# Editing a nanobody against a MarR family transcriptional regulator

The nanobody covered a mostly helical surface, mixing nonpolar and charged side chains, on a DNA-binding MarR family transcriptional regulator from Pseudomonadota. All structures and binding effects described here were predicted by computation, and none was measured.

Target sequence: MTETVQRARESELVLSEFVPFRLSVLSNTVSEGIAAQYRERFGLTIPQWRVIAVLGQSPDLAAKAIAARTAMDKVAVSRAVAGLLEAGRIERRVSPADGRSSRLSLTEAGRAIYDEVAVIARSYEAELLSVLSGKEREVLNRMLDRLAKQASPSGLW

Starting nanobody: QVQLVESGGGLVQAGGSLRLSCAASRRTFSVHLMAWFRQAPGKEREFVAKIGLRIGTTTYGDSVKGRFTISRDKGKNTVYLQMDSLKPEDTAVYYCAALAEQGSGLSPEEYNYWGQGTQVTVSS

The predicted pose of the binder on its target:
Amino acid sequence: MTETVQRARESELVLSEFVPFRLSVLSNTVSEGIAAQYRERFGLTIPQWRVIAVLGQSPDLAAKAIAARTAMDKVAVSRAVAGLLEAGRIERRVSPADGRSSRLSLTEAGRAIYDEVAVIARSYEAELLSVLSGKEREVLNRMLDRLAKQASPSGLW
Amino acid sequence: QVQLVESGGGLVQAGGSLRLSCAASRRTFSVHLMAWFRQAPGKEREFVAKIGLRIGTTTYGDSVKGRFTISRDKGKNTVYLQMDSLKPEDTAVYYCAALAEQGSGLSPEEYNYWGQGTQVTVSS
């Protein structure tokens, strides 16, 4: 009875040892730490910043592409986009090649916000990673790339 | 483009205390670490302490752990080194440094900006 109970307990999902949960907690912790430094200054939510960040790298994206790149659901993207459009931080244009879809890009105001928050985000990252050696950082990046491919073998990423 | 100015050095008896300050001349948006190093005559620069400017992590060299405390004044772009239980071995020129590049911040070669240094002398 004691041995069987211990074996059943050993098969439990221990969240503190479960890599997907550990990654989720770390990601949320970092996202909140960065957001604490831009939220009040720019009136930005985390979802809005993620949209801005993606558009800062790749302009002229449909909402579907933004959702895929930010790992946000469709409703969250729609709300963030609506708020950014109302604030004049992004703009919508109809695609010449596809008249049924609209494409989103940063405005001049949105680009200015991107540039300032990107510095905050990069300096946060530099401090976070300062506990790792250069070699450890390289290994971490390779492991993240490998896990991302394994979790999304069709290249959804 | 960032200038660092140290103050607070001086002469103190063993067992005494000093507080060093390092003021940054401008906003340091890209700087993520500030640190203190020290250099005694004939020795290489030694890491003393560092503090992160975004998260607030602190790290101390083994020889000063428990005696020195690094802190910052977020509003004034100023970093402090509180030095307690000072020993003659702590006698050195103390330098403030700032890191904008990636790095652990433990090696002097990693730092982009340096102050002029302030002398700390601990008499026995």
């Amino acid at each position: 009875m004691t041995e069987t109970v211990q074996r059943a307990r050993e098969s439990e999902l221990v969240l503190s040892e479960f890599v997907p949960f550990r990654l989720s907690v770390l990601s949320n912790t970092v996202s909140e730490g960065i957001a604490a430094q831009y939220r009040e200054r720019f009136g930005l939510t985390i979802p809005q910043w993620r949209v801005i960040a993606v558009l800062g790298q790749s302009p002229d994206l449909a909402a579907k592409a933004i959702a895929a790149r930010t790992a946000m659901d469709k409703v969250a993207v729609s709300r963030a986009v609506a708020g950014l459009l109302e604030a004049g931080r992004i703009e919508r244009r109809v695609s010449p090649a596809d008249g049924r879809s609209s494409r989103l890009s940063l405005t001049e105001a949105g680009r200015a916000i991107y540039d300032e928050v990107a510095v905050i985000a990069r300096s946060y990252e530099a401090e976070l990673l300062s506990v790792l050696s250069g070699k450890e950082r390289e290994v971490l990046n390779r492991m993240l790339d490998r896990l991302a491919k394994q979790a999304s073998p069709s290249g959804l990423w | 483009q960032v200038q660092l100015v140290e103050s607070g050095g001086g002469l103190v008896q063993a067992g005494g205390s000093l507080r060093l300050s390092c003021a940054a001349s401008r906003r340091t948006f890209s700087v993520h670490l500030m640190a203190w190093f020290r250099q005694a005559p004939g020795k290489e620069r030694e890491f003393v302490a560092k503090i992160g400017l975004r998260i607030g992590t602190t790290t101390y060299g083994d020889s000063v752990k428990g005696r020195f405390t690094i802190s910052r004044d977020k509003g004034k772009n100023t970093v402090y080194l509180q030095m307690d239980s000072l020993k003659p071995e702590d006698t050195a020129v103390y330098y403030c440094a700032a890191l904008a590049e990636q790095g652990s911040g433990l090696s002097p070669e990693e730092y982009n900006y340096w102050g002029q240094g302030t002398q700390v002398t601990v008499s026995s």

Residues are numbered sequentially along each chain, without an antibody numbering scheme. At the start, target E127 was hydrogen bonded to the backbone of binder residues L53 through T57 in CDR2. Binder I55 rested against target Y124, E127 and L128, and binder R54 made hydrogen bonds to target Q37 and S123. In CDR1, H32 lay over target S123, A126 and E127, while Q102 in CDR3 hydrogen bonded to target R137.

Every edit was in the binder. Each variant was made from, and compared with, the best design up to that point, called the working design.

## S30H and G56A

This variant was a poorer predicted binder and was dropped. In CDR1, S30 had only grazed target V119 and S123, whereas G56 in CDR2 had bonded to target E127 through its backbone. The variant could not be placed reliably on the target. Alanine may have disfavored a backbone shape open to glycine, but the edits were not separated.

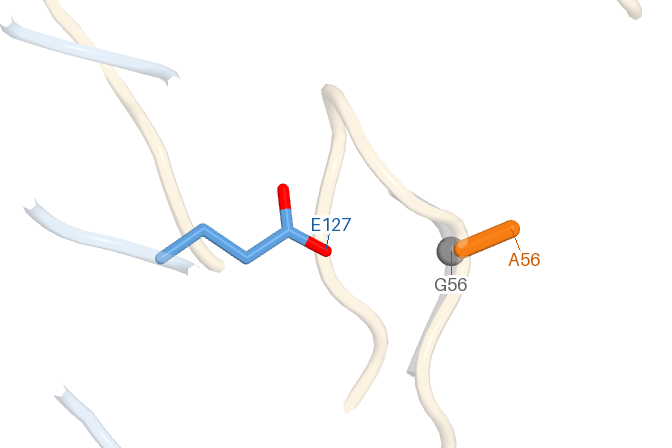
G56A is shown beside target E127, with the old side chain in gray, the new one in orange and target residues in blue. The close-ups each come from a single predicted structure, whose polar contacts are dashed; the text goes by what most predictions agree on, which may be fewer bonds.

## L53H and I55R

These CDR2 edits gave a poorer predicted binder, and neither was kept. Both original residues had made backbone hydrogen bonds to target E127, and I55 had also nestled against target Y124 and L128. No dependable binding geometry emerged. A long, charged arginine plausibly suited that nonpolar patch less well than isoleucine.

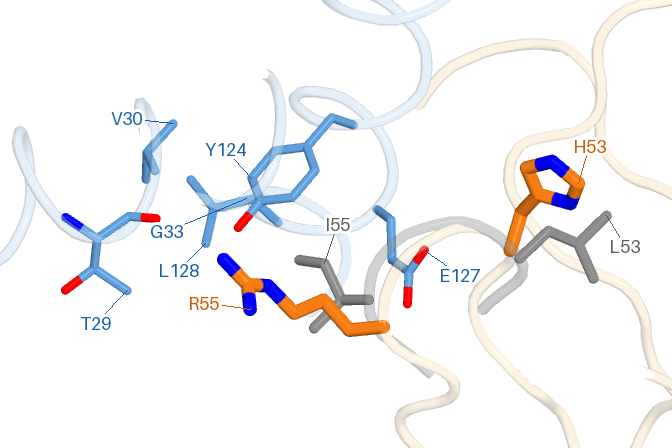
L53H and I55R are laid onto the earlier design's pose near target V30, Y124, E127 and L128.

## S30T and I55R

Again the result was a poorer predicted binder, so the starting sequence remained the working design. Threonine was a modest change at a position only lightly touching target V119 and S123, and the new contacts were uncertain. Two setbacks sharing I55R suggested that the hydrophobic contact with target Y124 and L128 mattered.

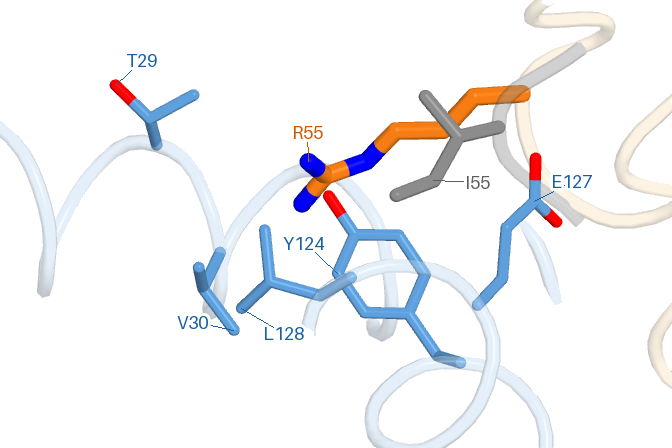
I55R is overlaid on the earlier design's pose with target T29, V30, Y124, E127 and L128.

## F29D and S104R

The pair made a better predicted binder and became the working design. In CDR1, F29 had merely brushed target R41, V119 and S123. D29 formed a salt bridge with target R41, leaned on I120 and made a backbone hydrogen bond to S123, although it also approached the like-charged target E116.

In CDR3, R104 touched the region around target S130 only lightly, as serine had, and binder R54 lost its contact with target I120. The new charge pair seemed the likelier source of the gain, though it was not tested alone.

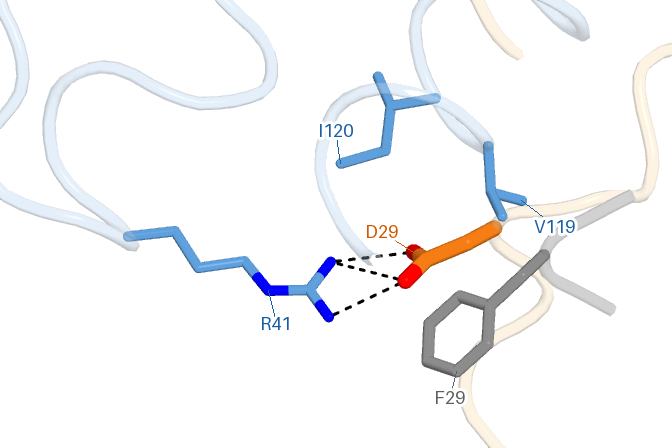
F29D is shown with target R41, V119 and I120.

## G103T and R104I

A far poorer predicted binder resulted, and it was discarded. In CDR3, G103 had skimmed target S130, and R104 the stretch from S130 to S133. The variant had no trustworthy placement, and those faint earlier contacts did not explain so large a loss. Adjacent branched side chains may have restricted the loop.

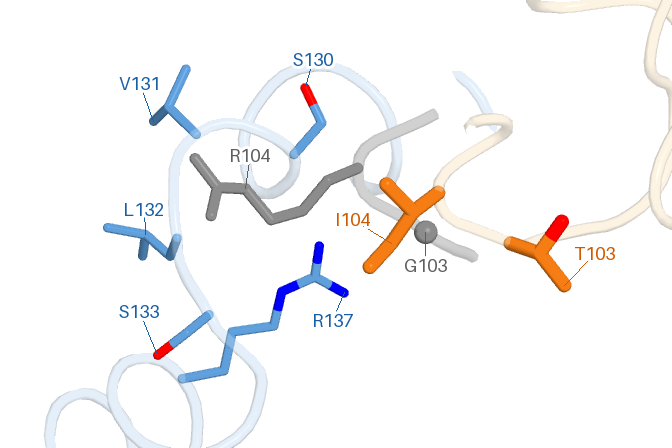
G103T and R104I appear beside target S130 through S133 and R137.

## I55V and R104P

This variant, too, was a far poorer predicted binder and was set aside. Valine shortened the side chain that had met target Y124, E127 and L128, while proline constrained CDR3 near target S130. Either could have been responsible, and the modelled complex was too uncertain to distinguish them.

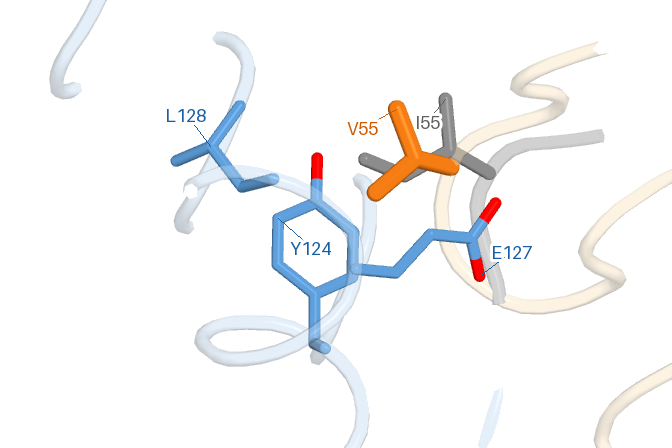
I55V is shown against target Y124, E127 and L128.

## G52L and R104Q

Together these edits produced a far poorer predicted binder, leaving the working design unchanged. G52 in CDR2 had sat just within reach of target E127, and R104 had lain loosely along target S130 to S133. New contacts could not be assigned. Leucine may have crowded the loop that held the glutamate.

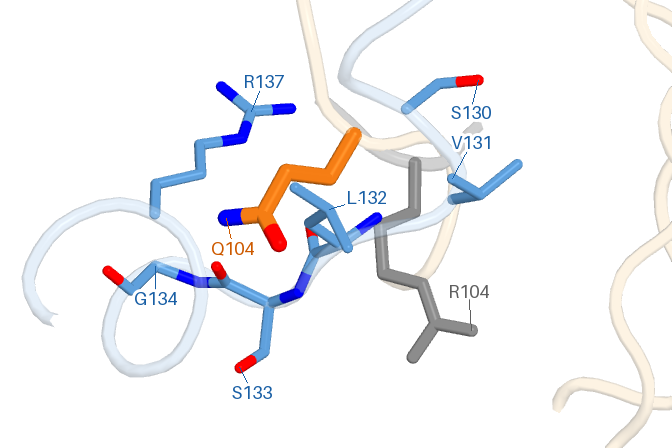
R104Q is drawn with target S130 through G134 and R137.

## G52N and L53H

The variant was a far poorer predicted binder and was not retained. Both edits fell at the start of the CDR2 segment surrounding target E127, where L53 had supplied a backbone hydrogen bond. The binding geometry was unresolved, but the result again fitted a need for glycine at position 52.

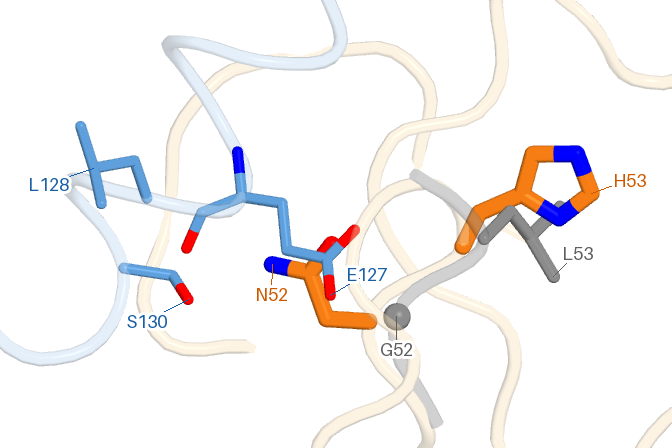
G52N and L53H are laid onto the earlier design's pose beside target E127, L128 and S130.

## R27K and Q102L

This was an about equally good predicted binder, and the working design stayed as it was. In CDR1, K27 lost the packing that arginine had made against target R41 but kept a positive charge near it. L102 exchanged a hydrogen bond to target R137 for nonpolar contact with target A126, and binder R104 settled against target L132. The gains and losses may have cancelled.

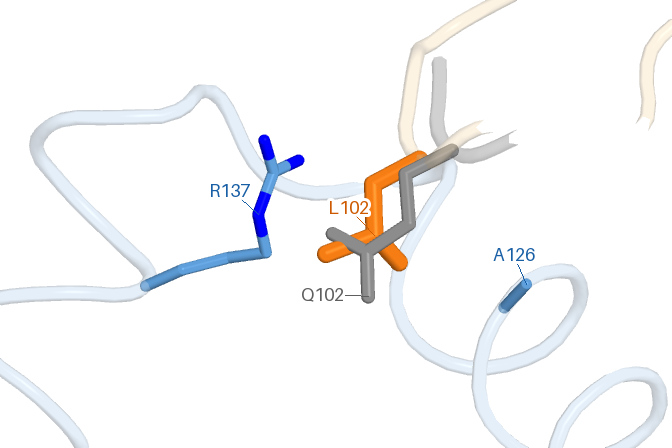
Q102L is shown with target A126 and R137.

## R54Y

This single edit yielded a better predicted binder and was carried forward. Tyrosine gave up arginine's hydrogen bonds to target Q37 and S123, yet still lay against both and against target Y124, and it kept the backbone bond to target E127. Binder S30 gained a backbone hydrogen bond to target S123, and binder R104 met target L132, while binder T57 lost its bonds to E127. An aromatic ring apparently suited this helical surface better than a flexible, charged side chain.

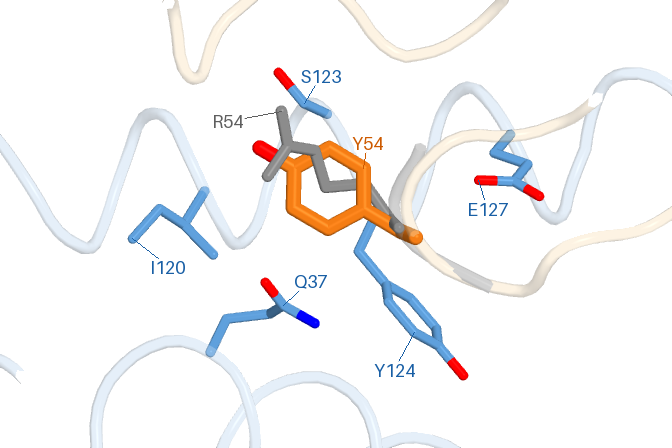
R54Y is shown among target Q37, I120, S123, Y124 and E127.

## L53I and Y54R

The combination was a far poorer predicted binder and was rejected. I53 preserved the backbone bond to target E127, and R54 recovered its hydrogen bonds to target Q37 and S123. In CDR1, however, D29 and S30 lost their backbone bonds to target S123, while V31 gained one. Removing the tyrosine probably explained part of the loss, and branching at position 53 may have added to it.

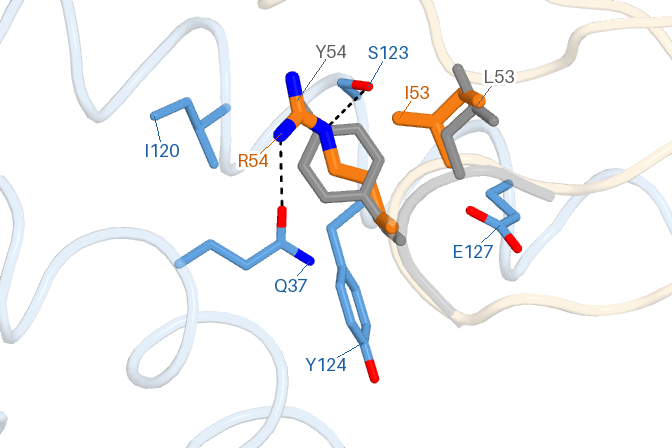
L53I and Y54R appear with target Q37, I120, S123, Y124 and E127.

## G52H

On its own, G52H made a far poorer predicted binder, so glycine stayed. Although G52 had hardly contacted target E127, replacing it left the nanobody without a reliable placement. As with leucine and asparagine, the likely cause was a lack of room or a backbone shape that required glycine.

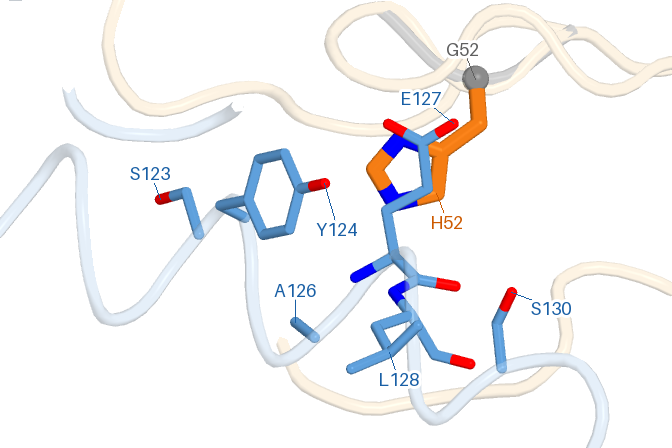
G52H is overlaid on the earlier design's pose near target S123, Y124, A126, E127, L128 and S130.

## H32D and L53T

These edits led to a far poorer predicted binder and were abandoned. H32 had covered target S123, A126 and E127, but D32 only grazed S123, and T53 lacked leucine's backbone bond to E127. The nanobody shifted: its T57 regained bonds to target E127, its D29 and S30 lost theirs to target S123, and D29 left target I120. Repulsion between the new aspartate and E127 was a plausible contributor.

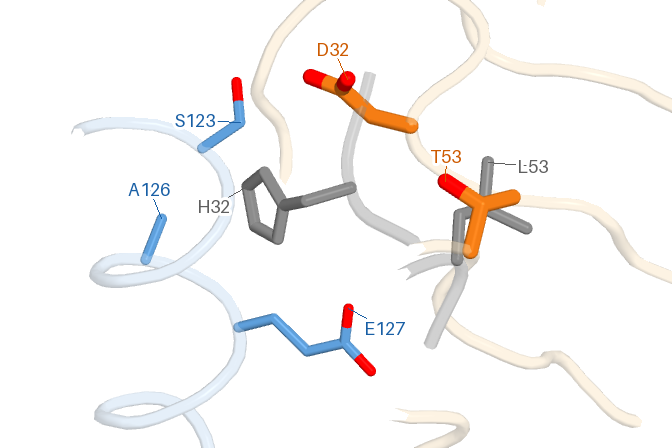
H32D and L53T are shown with target S123, A126 and E127.

## L33V and G103D

A poorer predicted binder came of this pair, which was not kept. L33 in CDR1 had lightly touched target E127 and S130, and G103 in CDR3 had brushed target S130 and R137. Neither replacement held a steady contact, so the aspartate found no salt bridge with R137. Such small contact changes left the cause unclear.

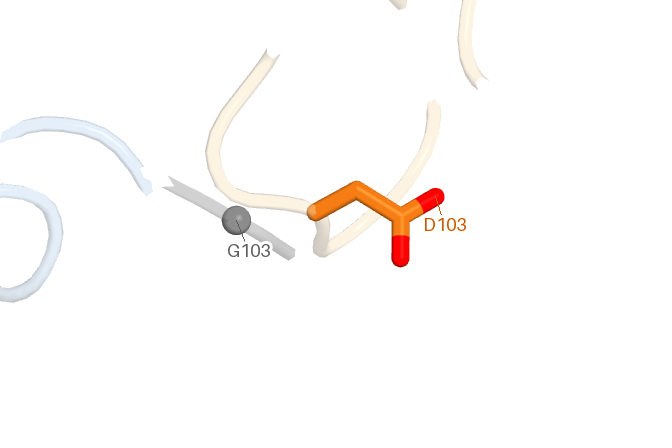
G103D is shown with no target residue close enough to be drawn.

## L53N

The variant was neither a better nor a poorer predicted binder, and leucine was retained. N53 made the same backbone hydrogen bond to target E127, and binder Y54 gained contact with target I120. A bond through the main chain could explain why a polar residue of similar size was tolerated.

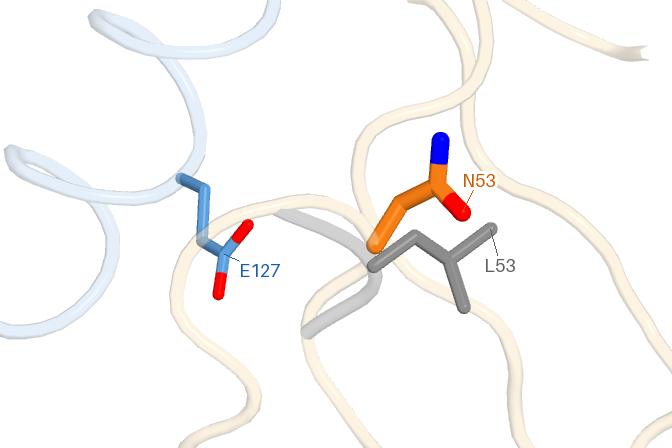
L53N is shown beside target E127.

## R27L and R104Q

This variant was a better predicted binder and replaced the working design. L27 made no lasting target contact, but it removed a positive charge from beside target R41. Q104 kept arginine's contact with target L132, added one with S133 and hydrogen bonded to the backbone of S130. Either change could have helped. The result also pointed to G52L as the likely problem in the earlier variant containing R104Q.

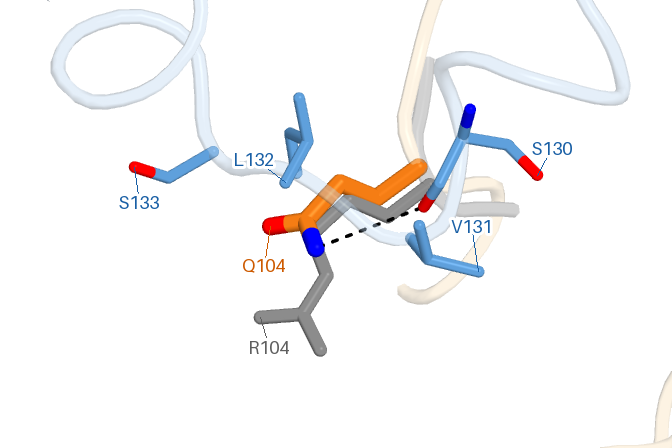
R104Q is shown along target S130, V131, L132 and S133.

## H32F and L106Y

These edits gave a better predicted binder, and both were kept. F32 covered target S123, A126 and E127, as histidine had, with a larger and less polar ring. Position 106 in CDR3 had no consistent target contact before or after. Binder Q104 gained packing against target S130 and a hydrogen bond to the backbone of target L132. A closer fit of the ring or an indirect effect on CDR3 could have accounted for the gain.

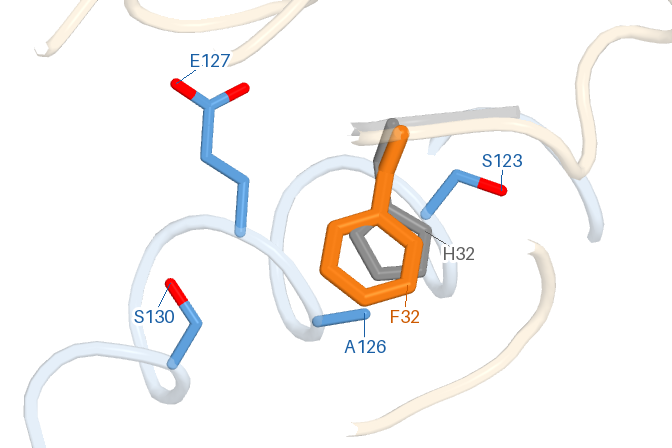
H32F is shown with target S123, A126, E127 and S130.

## The resulting design

The best design overall carried R27L, F29D, H32F, R54Y, S104Q and L106Y. It was a far better predicted binder than the starting nanobody, and its interface was modelled with confidence.

Final nanobody: QVQLVESGGGLVQAGGSLRLSCAASRLTDSVFLMAWFRQAPGKEREFVAKIGLYIGTTTYGDSVKGRFTISRDKGKNTVYLQMDSLKPEDTAVYYCAALAEQGQGYSPEEYNYWGQGTQVTVSS

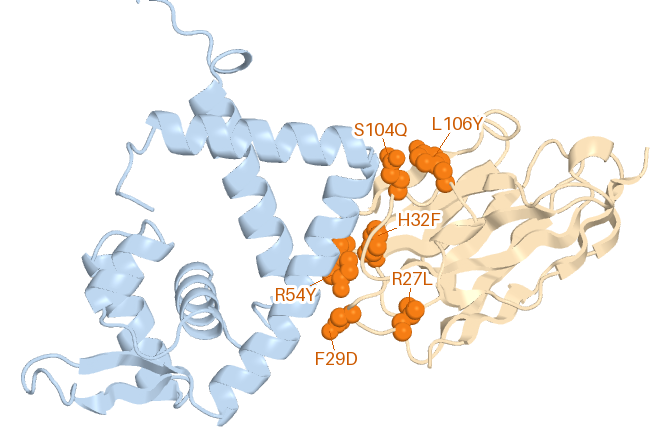
The whole final complex is shown with the target in pale blue, the binder in pale orange and the side chains that differ from the start as orange spheres.

## What this target wants from a binder

The predictions favored a CDR2 whose backbone, from position 53 to 56, hydrogen bonded to target E127. That loop did best with glycine at 52, tyrosine at 54 against target Q37, I120, S123 and Y124, and isoleucine at 55 against target Y124 and L128. Leucine and asparagine served about equally at 53.

Around this core, the predictions favored an aspartate at binder position 29 to pair with target R41, an aromatic ring at 32 over target S123, A126 and E127, and a glutamine at 104 to bond with the backbone of target S130 and L132. An uncharged residue at 27 also appeared preferable. These preferences came from paired edits, so they were less certain than those at 52 and 54.

The clearest change to avoid was a bulky side chain at binder position 52. Arginine or valine at 55, alanine at 56, aspartate at 32, histidine, isoleucine or threonine at 53, replacements for G103, and isoleucine or proline at 104 appeared only in poorer predicted binders, though always alongside another edit.